# Fitting a minibinder to a PTS EIIA component

The target is the PTS system oligo-beta-mannoside-specific EIIA component.

Target sequence: MEQMKITNLTDEQISFQLILHSGNARSCIIQSLRAYKEGKKDEADALIAKAEQDLSAAHDIHFQMIQKESGGEATAFSLLLMHAEDHLMSTLSMKELVKEMLDLFKTKNI

Starting minibinder: MSKAERKEKLKDAIDWVIDKLYEMAEALEEVEIEDVEEYLESGEPPSYADFRRKLREAAEEYSKEIMKRVKEV

Computed backbone of the complex, before any changes:
């Protein structure tokens, strides 16, 4: 799977990519719950997988930032970057919670 | 409990979680707006303590309530 390279992105564009992927994932997480409630269990699974794809893309961007910093090219602080990282972390937590909940419902055959 | 009763309790639990996820999304948006306003006024990076506290509290509440509701089914 192709990975977005941050060397062609400004600091602002990096933050917007993190926010975009986090927002898309969050939307899919909520839709997965609605699909499951409607009995569309396969659709719910697909929506969680789609959320995981967006979060993986955000995580890859974030990991590249860490690699760049360890190579001596630290990203400057900005409010936008801090917000982007908090949005990413909160959405990861939401996805893990919802995924565990759906797995538990499936185990109870409901 | 019958299968119909289980499905109804499942729907109630899912509705509750969806409502809380919307509340969390609104709280995040509100904190972001407040943090931007504070930064523009003071020039100092904002504290994210309120957002992290709200997220932690929601995760703790969701975990307890989901386990309770699922156990009843």
């Amino acid at each position: 799977m192709e990975q977005m390279k941050i060397t062609n992105l400004t600091d602002e564009q990096i933050s917007f990519q993190l926010i975009l992927h986090s927002g898309n994932a969050r939307s899919c997480i909520i839709q997965s719950l609605r699909a499951y409630k409607e009995g569309k269990k396969d659709e719910a699974d697909a929506l969680i997988a789609k959320a995981e794809q967006d979060l993986s893309a955000a995580h890859d961007i974030h990991f590249q930032m860490i690699q760049k910093e360890s190579g001596g090219e630290a990203t400057a602080f900005s409010l936008l970057l801090m917000h982007a990282e908090d949005h990413l972390m909160s959405t990861l937590s939401m996805k893990e919670l919802v995924k565990e909940m759906l797995d538990l419902f499936k185990t109870k055959n409901i | 409990m019958s299968k119909a009763e289980r499905k109804e309790k499942l729907k109630d639990a899912i509705d509750w979680v969806i409502d809380k996820l919307y509340e969390m999304a609104e709280a995040l948006e509100e904190v972001e707006i407040e943090d931007v306003e504070e930064y523009l006024e003071s020039g100092e990076p904002p504290s994210y303590a309120d957002f992290r506290r709200k997220l932690r509290e929601a995760a703790e509440e969701y975990s307890k309530e989901i386990m309770k509701r699922v156990k009843e089914v």

Every structure and binding effect described here is computed rather than measured.

## The binder's C-terminal end

The first trial, M67F/V70T, is predicted to bind worse than the starting design, which serves as the reference until a trial beats it. Both replacements sit late in the binder's second helix, one adding an aromatic ring and the other a hydroxyl. Neither design can be placed reliably on the target, so contacts cannot explain the difference.

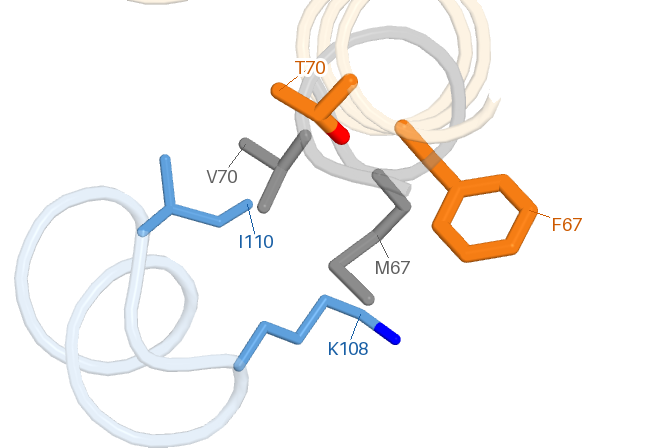
M67F/V70T near target K108 and I110, with the old binder overlaid on the new pose, old side chains in gray, new ones in orange and target residues in blue. Each close-up shows one of several predicted models, with close polar atoms joined by dashes; the text goes by what most predictions agree on, which may be fewer bonds.

D15R/V73K is also expected to hurt. It reverses a charge in the first helix and puts a lysine at the very end of the chain. The binding position remains uncertain, and the starting design stays the reference.

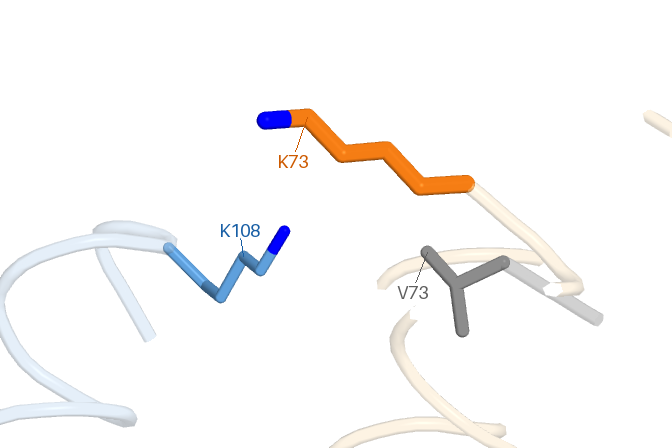
V73K near target K108, with the old binder overlaid on the new pose.

## Along the first helix

With L28F/E32L, the modelled interface improves greatly, and this design becomes the reference. The binder now takes up a defined position. Its F28 rests against target D86, M89 and S90, while its L32, a helical turn away, meets target M82 and H83. Leucine plausibly suits this patch because it can be buried without the cost of stripping water from a charge, though the trial does not separate the two replacements.

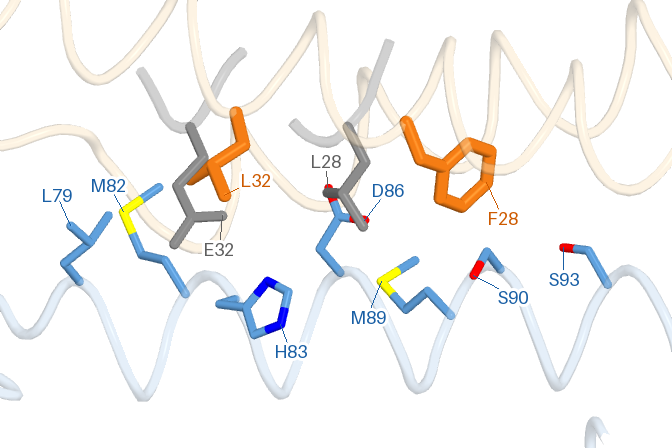
L28F/E32L beside target M82, H83, D86, M89 and S90, with the old binder overlaid on the new pose.

The next trial, I14E/D35Y, is predicted to bind far more weakly. Binder I14 nestles among target L33, Y36, K37 and F105, whereas glutamate keeps only K37. At binder position 35, tyrosine turns a glancing contact with target M82 into real packing, but binder R52 loses target M89. The likeliest problem is a charge in a largely hydrophobic site.

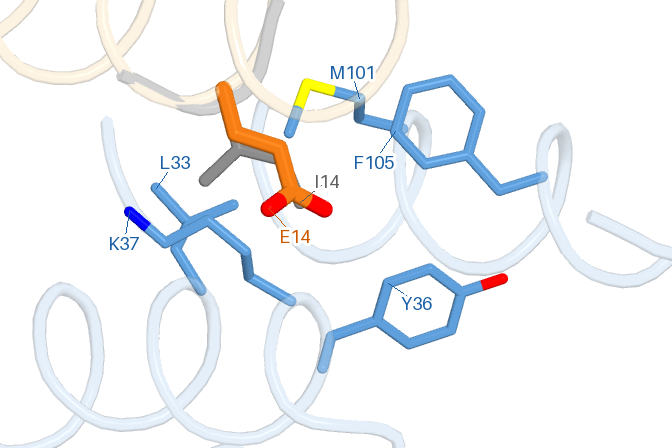
I14E among target L33, Y36, K37, M101 and F105.

L21F/E29D leaves predicted binding about the same and is not kept. Binder L21 touches target M94, and the larger phenylalanine also reaches I30, L33, L97 and V98. Meanwhile, binder D29 puts a negative charge close to target D86, which the original glutamate only grazes. Better packing and repulsion may cancel.

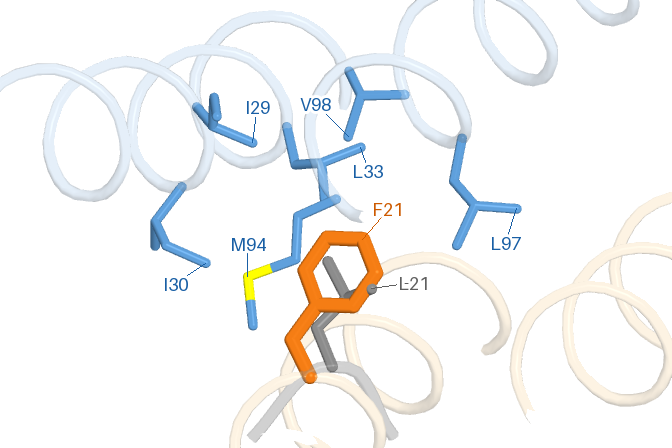
L21F among target I30, L33, M94, L97 and V98.

## The middle of the interface

Under F28M/F51P, the modelled interface deteriorates sharply. Binder M28 retains only target S90 from the phenylalanine's partners. On the second helix, binder F51 lies against target M82 and D86, while proline makes no lasting contact. Nearby, binder P46 loses target M82, and binder Y48 loses both target T75 and its hydrogen bond to the backbone of target S78. Proline cannot donate a backbone hydrogen bond, so it may distort this end of the helix.

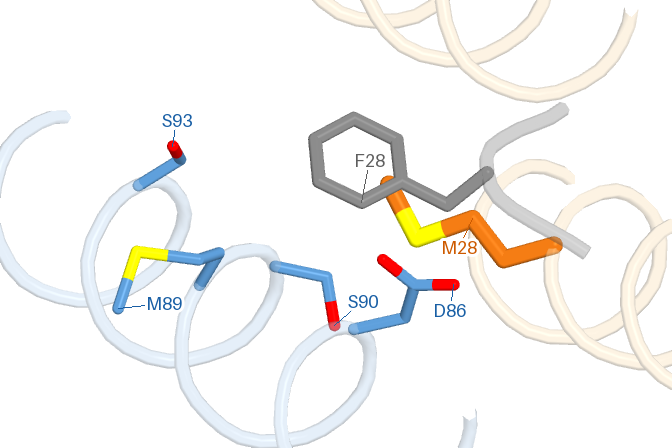
F28M beside target D86, M89, S90 and S93.

D15Q/M24I is expected to hurt badly too. The salt bridge from binder D15 to target K37 becomes a hydrogen bond from a neutral glutamine. Binder M24 leans on target S93, but the shorter, branched isoleucine only brushes S90, M94 and L97. Packing also disappears between binder R52 and target E85, and between binder L55 and target D86. Either replacement could be responsible.

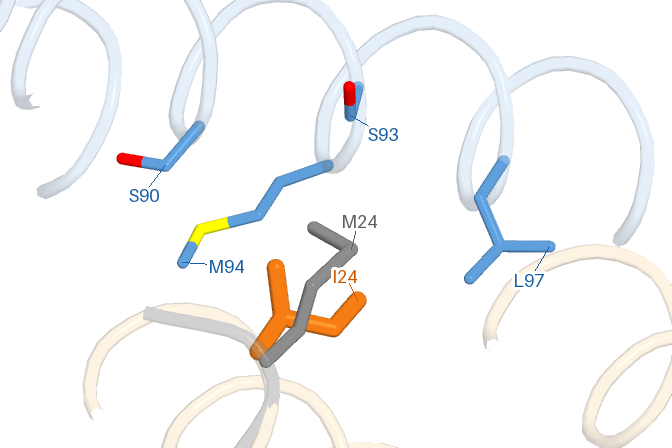
M24I near target S90, S93, M94 and L97.

A13V/F28M is predicted to bind more tightly, and it becomes the reference, with L32 carried along. Binder position 13 has no consistent target contact as alanine or valine. Binder M28 keeps target M89 and S90 but gives up D86. A flexible chain may fit here more easily than a ring, although the contacts do not show which replacement helps. The result also points to proline as the likely problem in F28M/F51P.

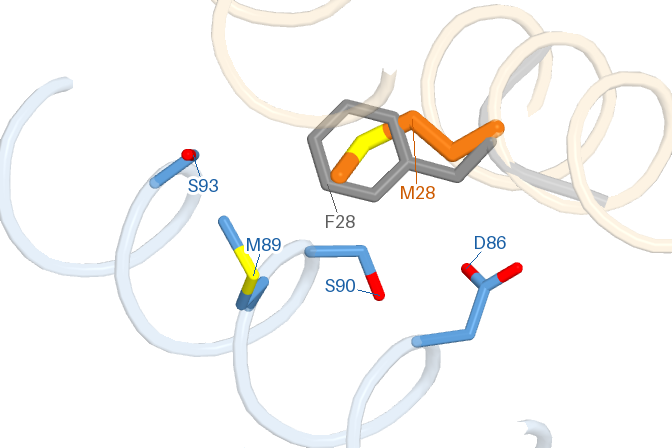
F28M with target D86, M89, S90 and S93.

## Around the connecting loop

P45V/L55M is predicted to bind worse. The partners stay the same: binder position 45, in the loop, meets target F77, and position 55 meets target D86 and M89. Elsewhere, binder L21 and M24 gain target L97, but binder I14 loses target F105, binder Y48 loses target T75, and binder E29 approaches the like-charged target D86. Removing the proline may loosen the loop, but the cause is unclear.

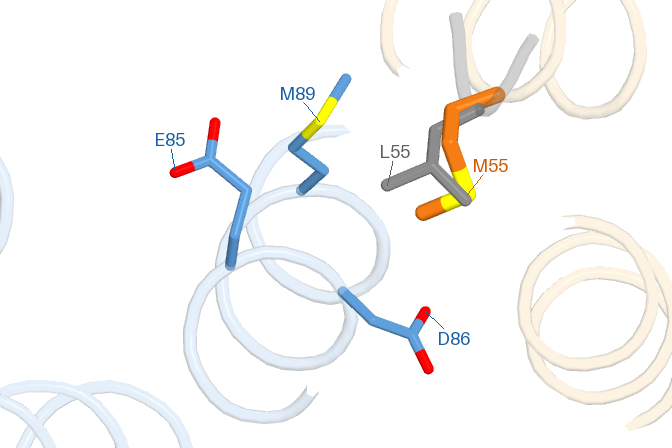
L55M beside target E85, D86 and M89.

Y39F/I66V makes no clear difference to the modelled interface, so the reference stands. Binder residue 39 still sits against target F77 without its hydroxyl, and binder residue 66 still reaches target L97 with one carbon fewer. Neither removed group appears essential.

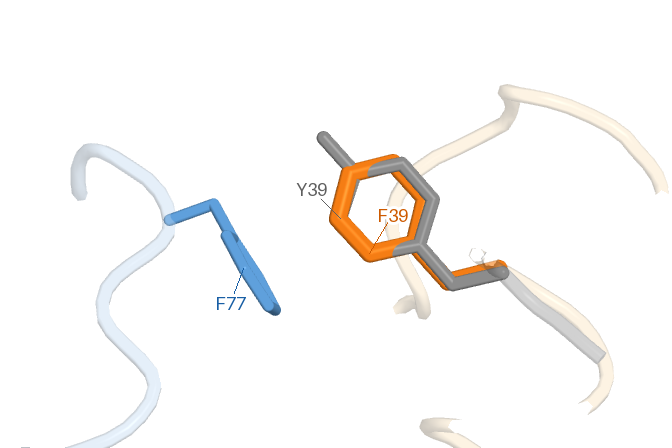
Y39F next to target F77.

## Facing target D86 and S90

M28A/E29R is expected to hurt a great deal. Where binder M28 covers target M89 and S90, alanine merely skims D86 and S90. Binder R29 might seem a natural partner for target D86, yet it hardly engages it. Binder Y22, Y48 and S63 also lose target I30, T75 and L97, respectively. Alanine probably leaves a gap in the middle of the interface, with no new salt bridge to compensate.

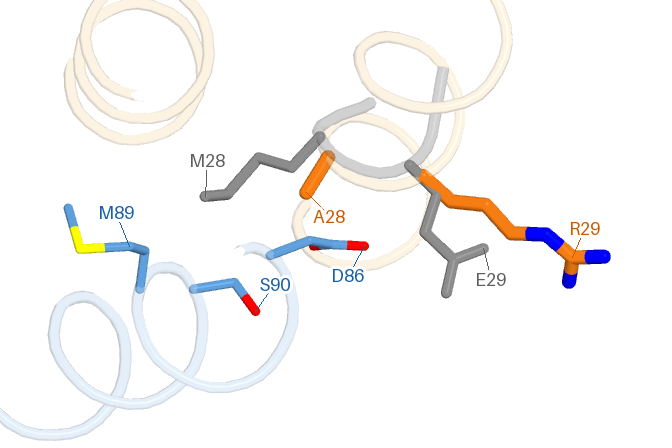
M28A/E29R facing target D86, M89 and S90.

With M28F/S63V, the design is predicted to bind more weakly. The restored ring at binder position 28 again reaches target D86 as well as M89 and S90. Binder V63 makes only faint contact with target L97, where serine sits snugly, and binder Y22 loses target I30. This fits a preference for methionine at 28, but the branched valine could equally be at fault.

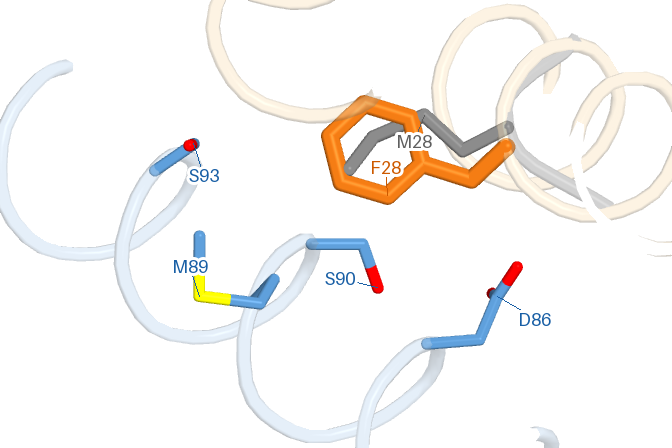
M28F beside target D86, M89, S90 and S93.

## The target face from M94 to F105

V36I/V70A is predicted to bind about as well as the reference and is not adopted. Isoleucine at binder position 36 firms up a marginal contact with target L79, while alanine at 70 keeps valine's partners, target M101 and F105. Binder M24, M67 and K71 gain target L97, M101 and L104, respectively, so extra contacts need not mean a better prediction.

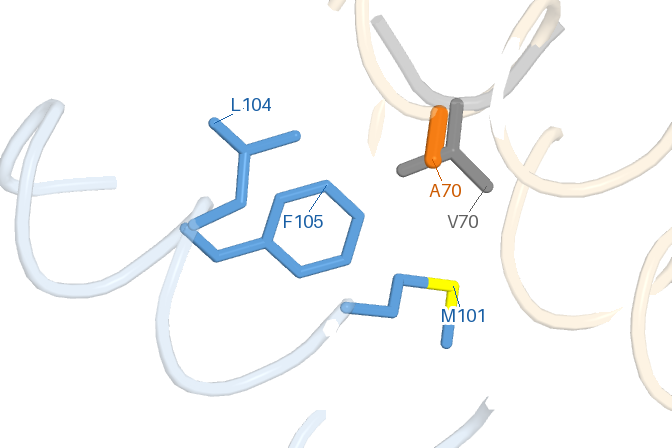
V70A near target M101, L104 and F105.

The modelled interface deteriorates greatly with L21W/I66L. Binder W21 keeps target M94, extends to R26 and I30, and forms a hydrogen bond with S90. Binder residue 66 stays on target L97. Although binder R52 and K71 gain contacts, binder Y22, M24 and F51 lose target I30, M94 and D86, respectively. The bulky indole may win its own contacts by pushing other side chains off theirs, though an effect of I66L cannot be excluded.

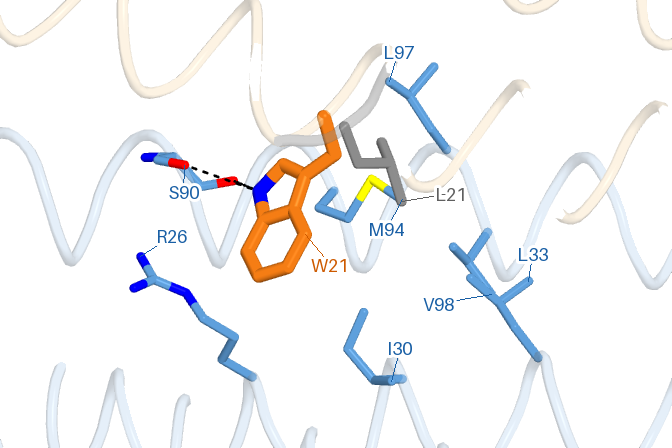
L21W among target R26, I30, S90 and M94.

## The binder's N-terminal end

I14V/I66V is expected to be roughly neutral and is not carried forward. Binder V14 holds on to target L33 and K37 but lets go of Y36 and F105, and binder V66 keeps target L97. Target I110 meets binder L10 in place of R6. Set beside I14E/D35Y, this suggests that hydrophobic character matters more than exact size at position 14.

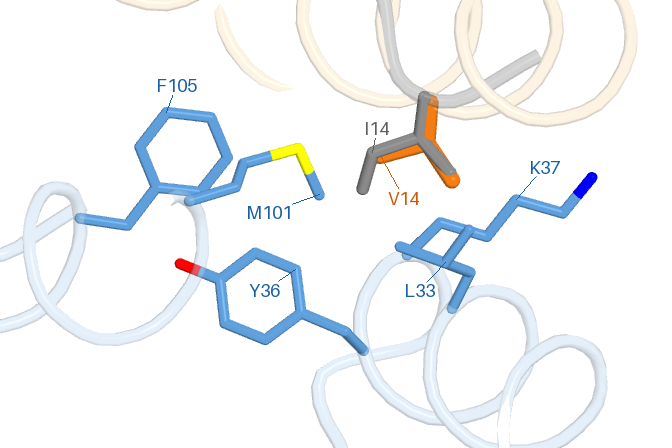
I14V among target L33, Y36, K37, M101 and F105.

After L10A/E26D, predicted binding is again essentially unchanged. Shrinking binder L10 preserves its contact with target F105 but drops Y36, while binder position 26 has no steady partner as either acid. Binder I14 trades target Y36 for M101, and binder D15 packs against target K37, which may offset the loss.

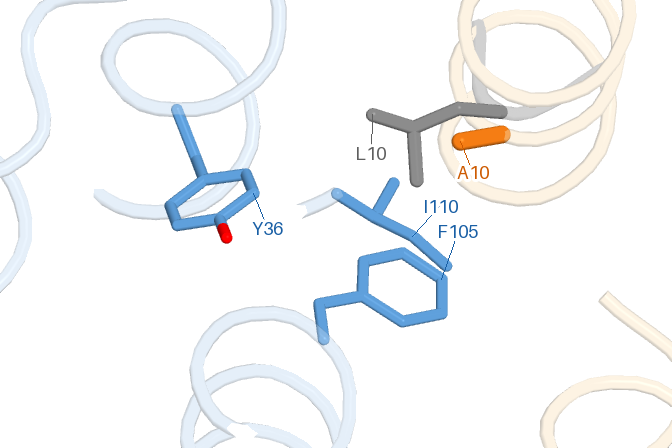
L10A near target Y36, F105 and I110.

## What this target wants from a binder

The best design overall comes from the A13V/F28M trial and differs from the start by A13V/L28M/E32L. It has a confidently modelled interface and is predicted to bind far better than the starting design.

Final sequence: MSKAERKEKLKDVIDWVIDKLYEMAEAMEEVLIEDVEEYLESGEPPSYADFRRKLREAAEEYSKEIMKRVKEV

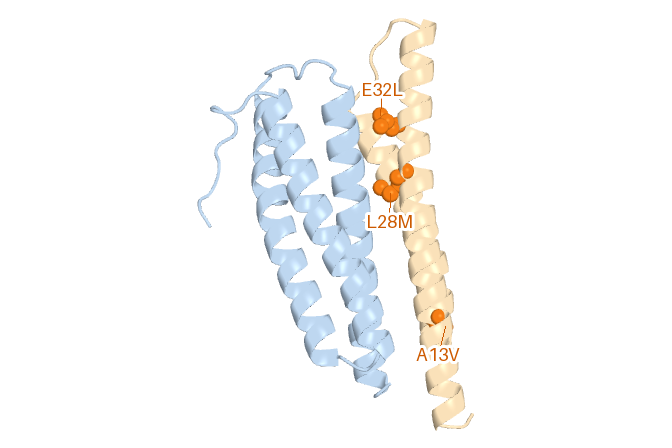
The final complex, with the target in pale blue, the binder in pale orange and side chains that differ from the start as orange spheres.

The predictions favor substantial hydrophobic side chains on the binder's first helix: leucine at 32 against target L79, M82 and H83, and methionine, or perhaps phenylalanine, at 28 against target M89 and S90. They also favor isoleucine or valine at binder position 14, beside target L33. Because replacements come in pairs, these individual preferences remain inferences.

Several original binder residues look worth keeping. D15 pairs with target K37, M24 covers target S93 and M94, and the aromatic Y48 and F51 gather around target M82. Binder R52, never replaced, forms salt bridges with target E69 and E85. Binder positions 10, 39, 66 and 70 appear to tolerate smaller nonpolar side chains.

The predictions disfavor designs with a negative charge at binder position 14, tryptophan at 21, isoleucine at 24, alanine at 28 or proline at 51. Overall, they favor side chains that fill their own site while leaving their neighbors' contacts intact.